Designing a minibinder for a FAS1-like dehydratase domain

A threonine sits at the heart of this site, offering hydrogen bonds from both side chain and backbone, with nonpolar helix surface on one side and an exposed strand edge on the other. It belongs to the target, a bacterial FAS1-like dehydratase domain-containing protein. Every structure here is computed, and every verdict on binding is inferred from those structures rather than measured.

The target sequence: MVDQSAVGRRFTPVTAHVEAGRLRYFLDTLGETNPVYRDTTAAKAAGLAAPPIPPTYLFCLEMLDNEKPFEFLEALEIDLGRVLHGEQSFTYHAPVMVGDTLTFSPQVTSVADKKGGAMTLIGVETTVTNQHGVHVADTTRTIVVRNG

The starting binder, 79 residues long: MPERYRIRLRRLPVFLPPAGDPDAEADRELFQVGVSVAMERPEAAPNFLRAFRRRYPNVKLSPAARRVLREILEEAERR

The two are predicted to dock like this:
């Protein structure tokens, strides 16, 4: 079972670049046709300097070029075979757009036992900053560990 | 002005294909892109799968990747 001492642990920050070609592939699979996400002229007409990302794309960005996407689970000696994703949230404080370079800084924020200890829920909060040091977003995720 | 989006992932297994393994590229894309698509628009899963099959027309997914794929499709059907 995961120890409460894991709360506060930080893991290696991840850097990702918001590249238009990769975003286009993601948009194509979504079936998203709004030109604001693809066309700089349309984005500028909507008050943005460049096309913005769709809300859940932060998950994709954090994972795509990350060689150790579950480093924190391995550091906590958690068997990945027992792990499920739970809830994911994204809070944006400023626009995130094509051309940005983002840094994802994760930290364990909670550990809770559930179902009489049959499951442990690990909360992870990730601060996202851009190339100018601006805090553009926070993500939260819940990782579910089966203990049986 | 904060904008908040809250998405529930329904018991998707975590899997971690070896980095840099070309035989595992399809597994990595399913997890990385497919999960994000399913979070954003579960009903878009068929469209993602069409694009995915074009890129990997004959790939044999690992057992873990097949479980993730099944969950993505089931979530799309619940919607």
């Amino acid at each position: 079972m995961v120890d409460q001492s894991a709360v506060g642990r930080r893991f290696t920050p991840v850097t990702a670049h918001v590249e238009a070609g990769r975003l286009r592939y993601f948009l194509d699979t979504l079936g998203e046709t709004n030109p604001v996400y693809r066309d700089t002229t349309a984005a500028k007409a909507a008050g943005l300097a460049a096309p913005p990302i769709p809300p859940t794309y932060l998950f994709c960005l954090e994972m795509l070029d990350n060689e150790k996407p579950f480093e924190f689970l391995e550091a906590l000696e958690i068997d990945l075979g027992r792990v499920l994703h739970g809830e994911q949230s994204f809070t944006y404080h400023a626009p995130v757009m094509v051309g940005d370079t983002l840094t994802f800084s994760p930290q364990v924020t909670s550990v809770a036992d559930k179902k009489g200890g049959a499951m442990t829920l690990i909360g992870v909060e990730t601060t996202v900053t851009n190339q100018h040091g601006v805090h553009v977003a926070d993500t939260t995720r819940t990782i579910v560990v089966r203990n049986g | 002005m904060p904008e908040r989006y809250r998405i529930r992932l329904r018991r998707l297994p975590v899997f971690l294909p070896p980095a840099g393994d070309p035989d595992a590229e399809a597994d990595r894309e399913l997890f990385q892109v497919g999960v994000s698509v399913a979070m954003e628009r579960p009903e878009a899963a068929p469209n993602f799968l069409r694009a995915f099959r074009r890129r990997y027309p004959n790939v044999k997914l690992s057992p873990a990747a097949r479980r993730v794929l099944r969950e993505i499709l089931e979530e799309a059907e619940r919607r």

That threonine is target T56. The binder pairs a strand and loop with the target's edge from V83 to Y92, and lays two helices against the neighboring surface. All substitutions are in the binder, and each step is made from, and compared with, the best design so far.

What happens with E3F, when the old glutamate holds target Y92 only through a backbone hydrogen bond? The ranking is about the same, and the substitution is not kept. F3 retains that bond and adds packing against target P55 and Y92, so extra contact need not bring a predicted gain.

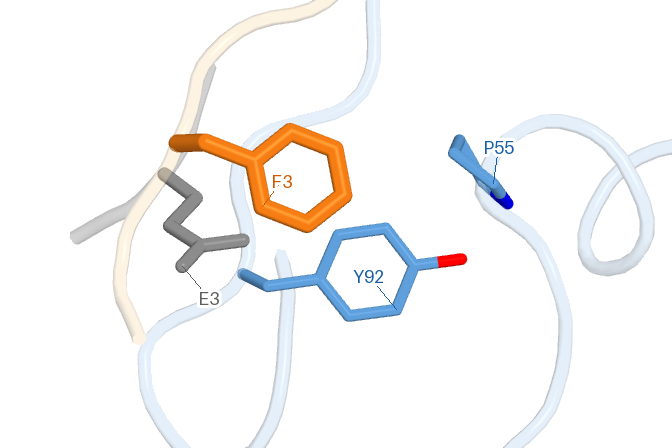
E3F beside target P55 and Y92, with the old side chain gray, the new one orange and target residues blue. In every panel, a dashed line is a polar contact in that particular model; the text counts only contacts that most of the models share.

How do F15M and Q32M fare together? Loop residue F15 grazes target F70, while Q32, in the first helix, packs against target M63 and L64 and hydrogen-bonds to the M63 backbone. Predicted binding hardly moves, and neither is kept. M15 makes no steady contact, and M32 keeps the packing without the bond. Binder R28 now bonds to that stretch of backbone, perhaps compensating.

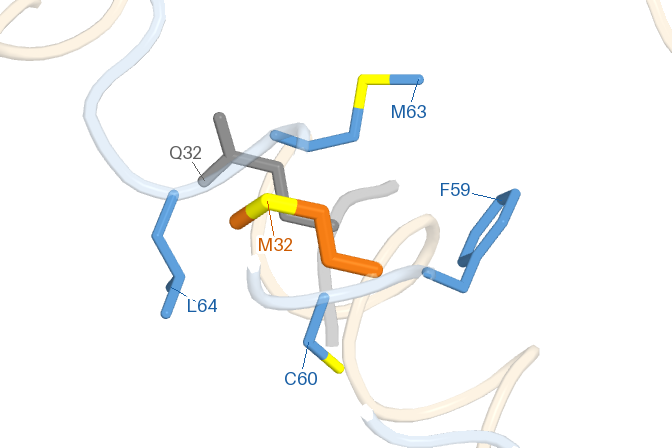
Q32M with target F59, C60, M63 and L64.

What about F31A with N47R? F31 rests on target F59, M63 and F70, and N47, in the second helix, touches target T29 and bonds to the D28 and T29 backbone. The pair ranks worse, and its placement on the target is uncertain. Losing a ring from a nonpolar patch could be responsible, but so could replacing a compact hydrogen-bonding group with a long, charged one.

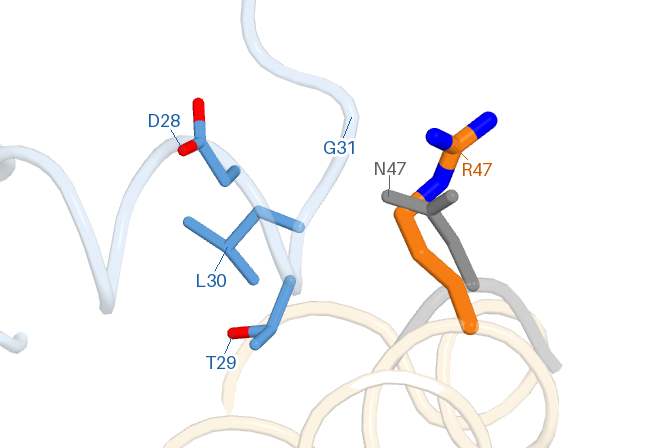
N47R with target D28, T29, L30 and G31.

Can F48E put a charge where the second helix's phenylalanine leans on target T29? The variant is far less likely to bind, by the model, and has no reliable pose. The ring probably supplies nonpolar packing that a carboxylate cannot, perhaps within the binder as well.

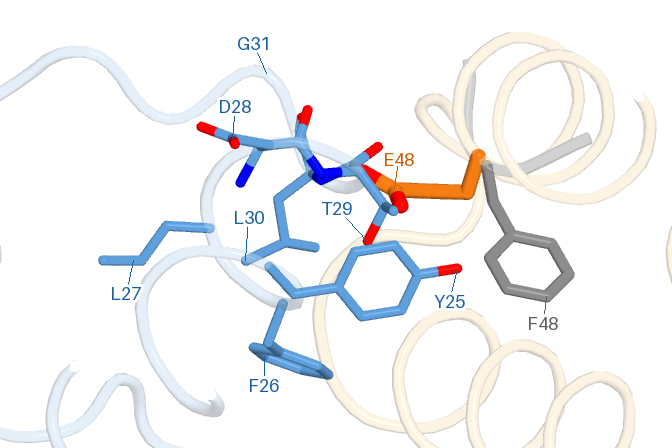
F48E laid onto the earlier design's pose, near target Y25 through G31.

What do the tryptophans of Y5W and R55W do? Y5 packs against target P55 and Y92 and pairs with the F90 backbone, while R55 lies against target Y25. They are predicted to weaken binding greatly. No dependable arrangement emerges; either bulky ring may fit poorly, and this step cannot say which.

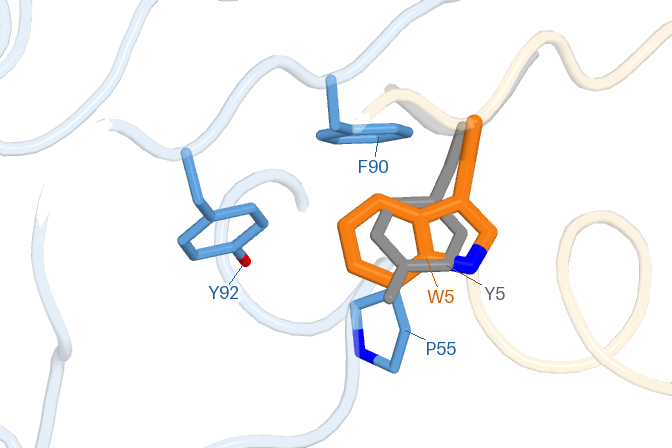
Y5W with target P55, F90 and Y92.

Where do I7V and R11Q lead? Strand residue I7 pairs with the backbone of target Q88, and loop residue R11 touches target L84. The design ranks level with the start, which stays the best so far. Both contacts survive, plausibly because neither depends on the part of the side chain that changes.

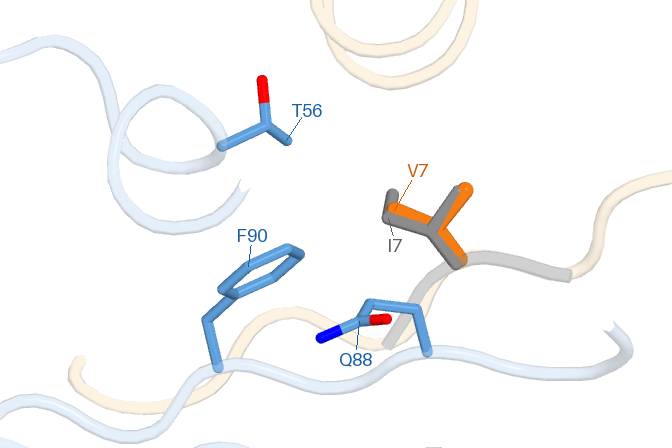
I7V with target T56, Q88 and F90.

And I7F with E40Q? I7 offers only its backbone bond, whereas E40, in the first helix, packs against target L30, P55 and T56 and bonds to T56's side chain and backbone. This pair is predicted to bind better and is carried forward. F7 keeps the strand pairing and reaches target T56 and F90, while Q40 preserves the glutamate's contacts without its charge. Filling nonpolar space and neutralizing a tucked-in acid are both plausible reasons, inseparable in this step.

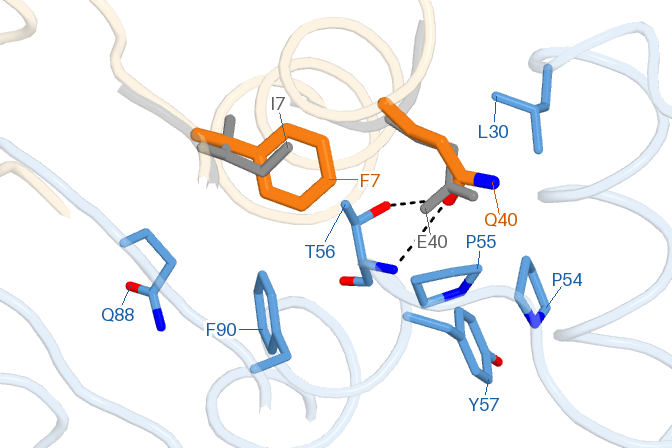
E40Q and I7F with target L30, P55, T56, Q88 and F90.

What follows from Q32M with Q40N, given that Q32 holds target M63 and L64, and Q40 bonds to target T56? The computed effect is negligible, and the best design so far stands. M32 again packs without bonding. The shorter N40 still touches target L30 and T56 but loses P55 and the hydrogen bonds, which suggests those bonds are dispensable here.

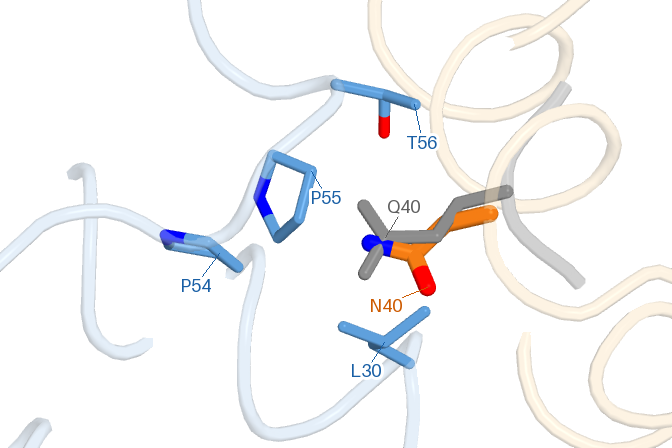
Q40N with target L30, P54, P55 and T56.

How does the interface take S36V and R41K? S36, in the first helix, nestles against target F26 and T56, with hydrogen bonds to T56 and the C60 backbone. Loop residue R41 bonds to the backbone of target L30 and G31 and forms a salt bridge with target E32. The pair is computed to be strongly unfavorable, leaving no trustworthy pose. Branched valine may crowd the serine's niche, or lysine may fail to reproduce arginine's spread of hydrogen bonds.

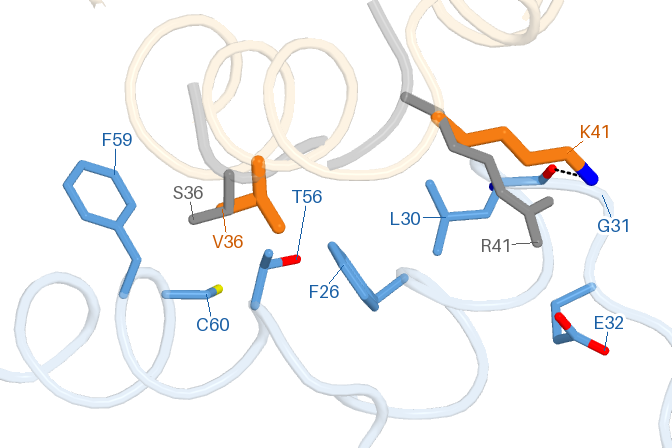
S36V and R41K with target F26, L30, G31, E32, T56 and C60.

What comes of L12I with Q32F? L12 pairs with the backbone of target H85, and Q32 still sits on target M63 and L64. The design ranks better, and both are kept. I12 makes the same backbone bond, while F32 spreads across target F59, M63, L64, P69 and F70, as binder F31 lets go of F59 and M63. A ring probably covers this nonpolar patch more fully than glutamine or methionine, though a contribution from I12 cannot be excluded.

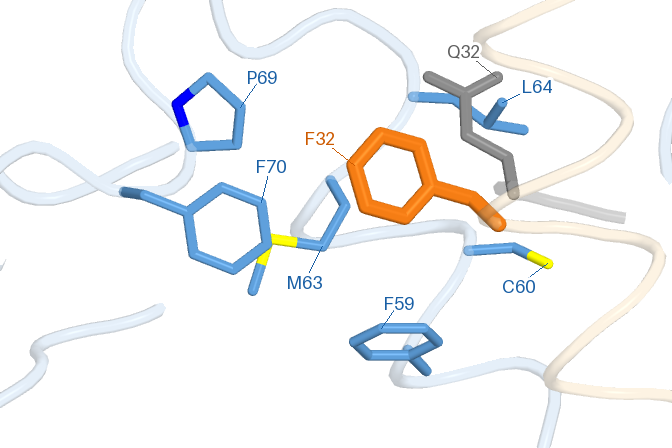
Q32F with target F59, M63, L64, P69 and F70.

Does E29D matter, shortening an acid in the first helix that touches and hydrogen-bonds to target Y25? It is predicted to strengthen binding and joins the best design so far. D29 holds Y25 in the same way. Elsewhere, binder R11 and P13 settle on target L84, and R11 also on V144, while some helix packing is lost. The shorter side chain may shift the binder's seating, but the contacts give no clear explanation.

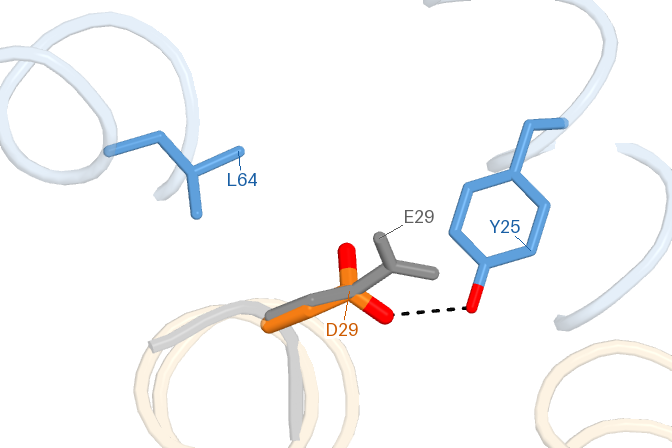
E29D with target Y25 and L64.

What of R28V with S36Y? R28, in the first helix, bonds to the backbone of target M63, L64 and N66, and S36 lies against target F26 and T56. The result ranks far worse, and the model cannot place it with confidence. Valine's side chain cannot make arginine's bonds, and tyrosine may overfill the serine's space. Both substitutions tried at 36 enlarge it, but each has a partner that may bear the blame.

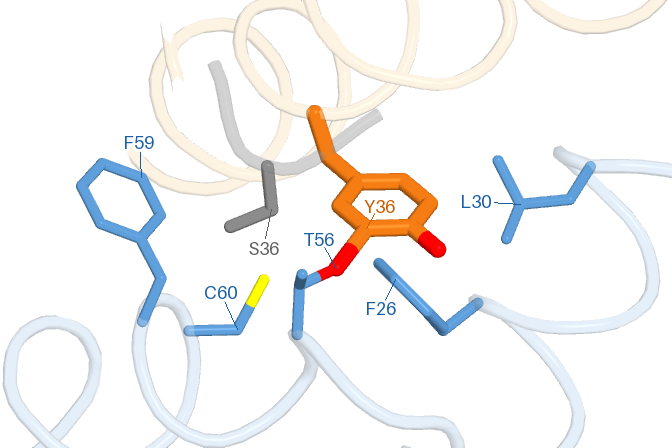
S36Y with target F26, L30, T56, F59 and C60.

What does V14A change, at a loop valine that touches target F70, V83, L84 and H85 and pairs with the V83 backbone? Predicted binding is worse. A14 keeps its bond and packing with V83 but loses the rest, and binder R11 leaves target L84 and V144. Valine's branches seem to anchor the loop.

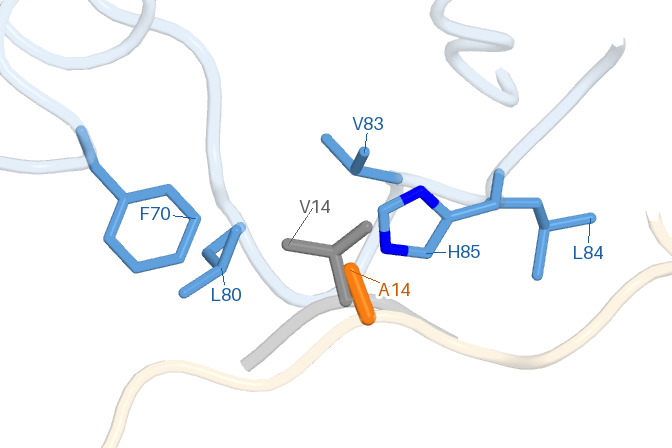
V14A with target F70, V83, L84 and H85.

What if F7I restores isoleucine where the ring now lies on target P55, T56 and F90? The design ranks far worse. I7 keeps the backbone bond to target Q88 and touches F90, but no longer reaches P55 or T56. This lone change shows that the ring matters in this design, and suggests it contributed to the earlier gain alongside E40Q.

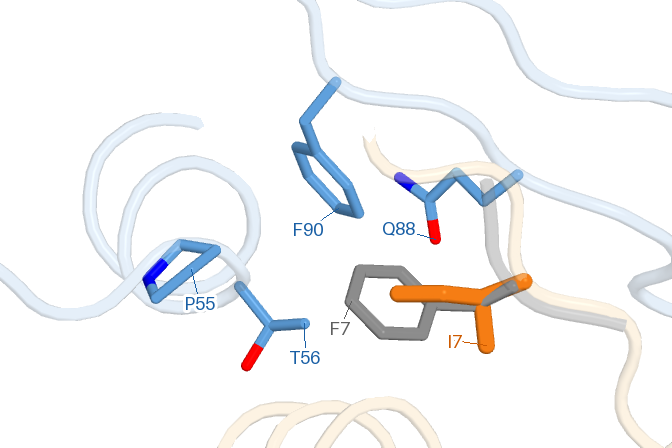
F7I with target P55, T56, Q88 and F90.

How do R11A and V35W play out, when R11 lies on target L84 and V144, and V35, in the first helix, touches target F59? They are computed to be unfavorable. A11 only brushes target H85, W35 packs against target F59 and H85, and binder V14 loses its backbone bond to target V83. The loop may be loosened by losing arginine or displaced by tryptophan.

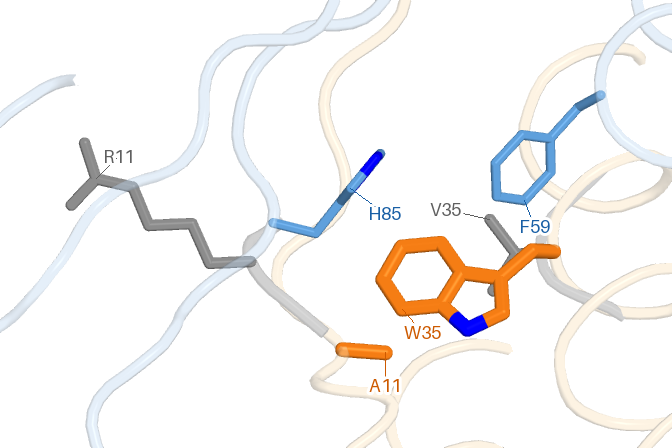
R11A and V35W with target F59 and H85, the old binder laid onto the new pose.

What is the effect of E3P with P13L? E3 pairs with the backbone of target Y92, and loop residue P13 rests on target L84. The variant is less likely to bind, by the model. P3, lacking a backbone NH, loses the pairing and just skims target F90 and T91. L13 still touches L84, but binder R11 loses L84 and V144. A frayed strand or a more flexible loop could each explain the result.

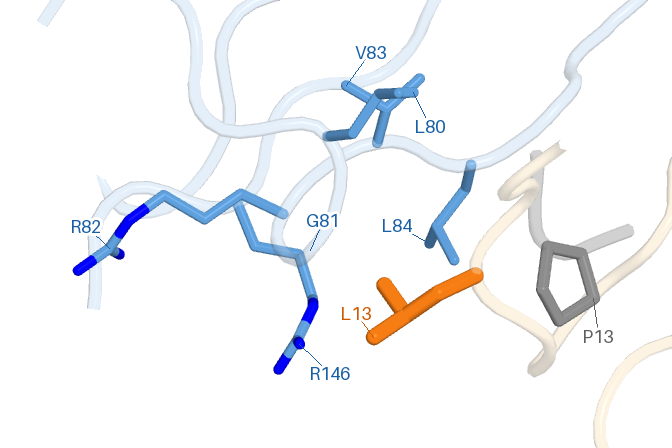
P13L near target L80 through L84 and R146.

The best design overall carries I7F, L12I, E29D, Q32F and E40Q, ranks far better than the start, and has a confidently predicted interface.

Its sequence: MPERYRFRLRRIPVFLPPAGDPDAEADRDLFFVGVSVAMQRPEAAPNFLRAFRRRYPNVKLSPAARRVLREILEEAERR

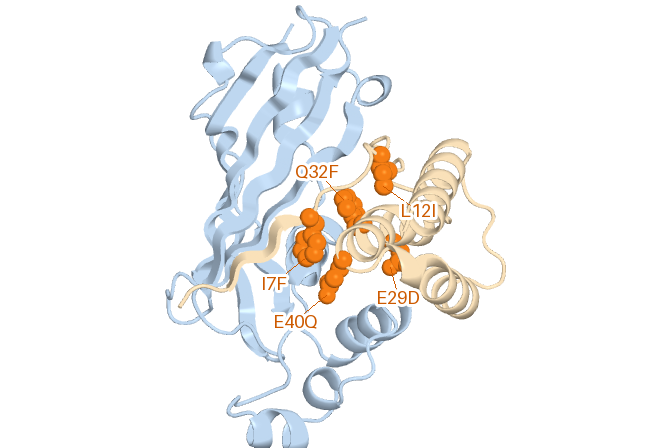
The final complex, with the target pale blue, the binder pale orange and side chains that differ from the start as orange spheres.

So what does this target want? The predictions favor backbone pairing along its V83 to Y92 edge, through binder positions 3, 5, 7, 12 and 14, backed by nonpolar packing. Single substitutions support phenylalanine at 7 against target P55, T56 and F90, valine over alanine at 14, phenylalanine over glutamate at 48, and aspartate over glutamate at 29 beside target Y25.

With less certainty, since the evidence comes from pairs, they favor a ring at 32 over the patch around target M63, a neutral amide at 40, a small residue at 36, and arginines at 11, 28 and 41. They argue against trimming the nonpolar anchors or putting an acid at 48, and more tentatively against proline in the paired strand and tryptophan at 5, 35 or 55.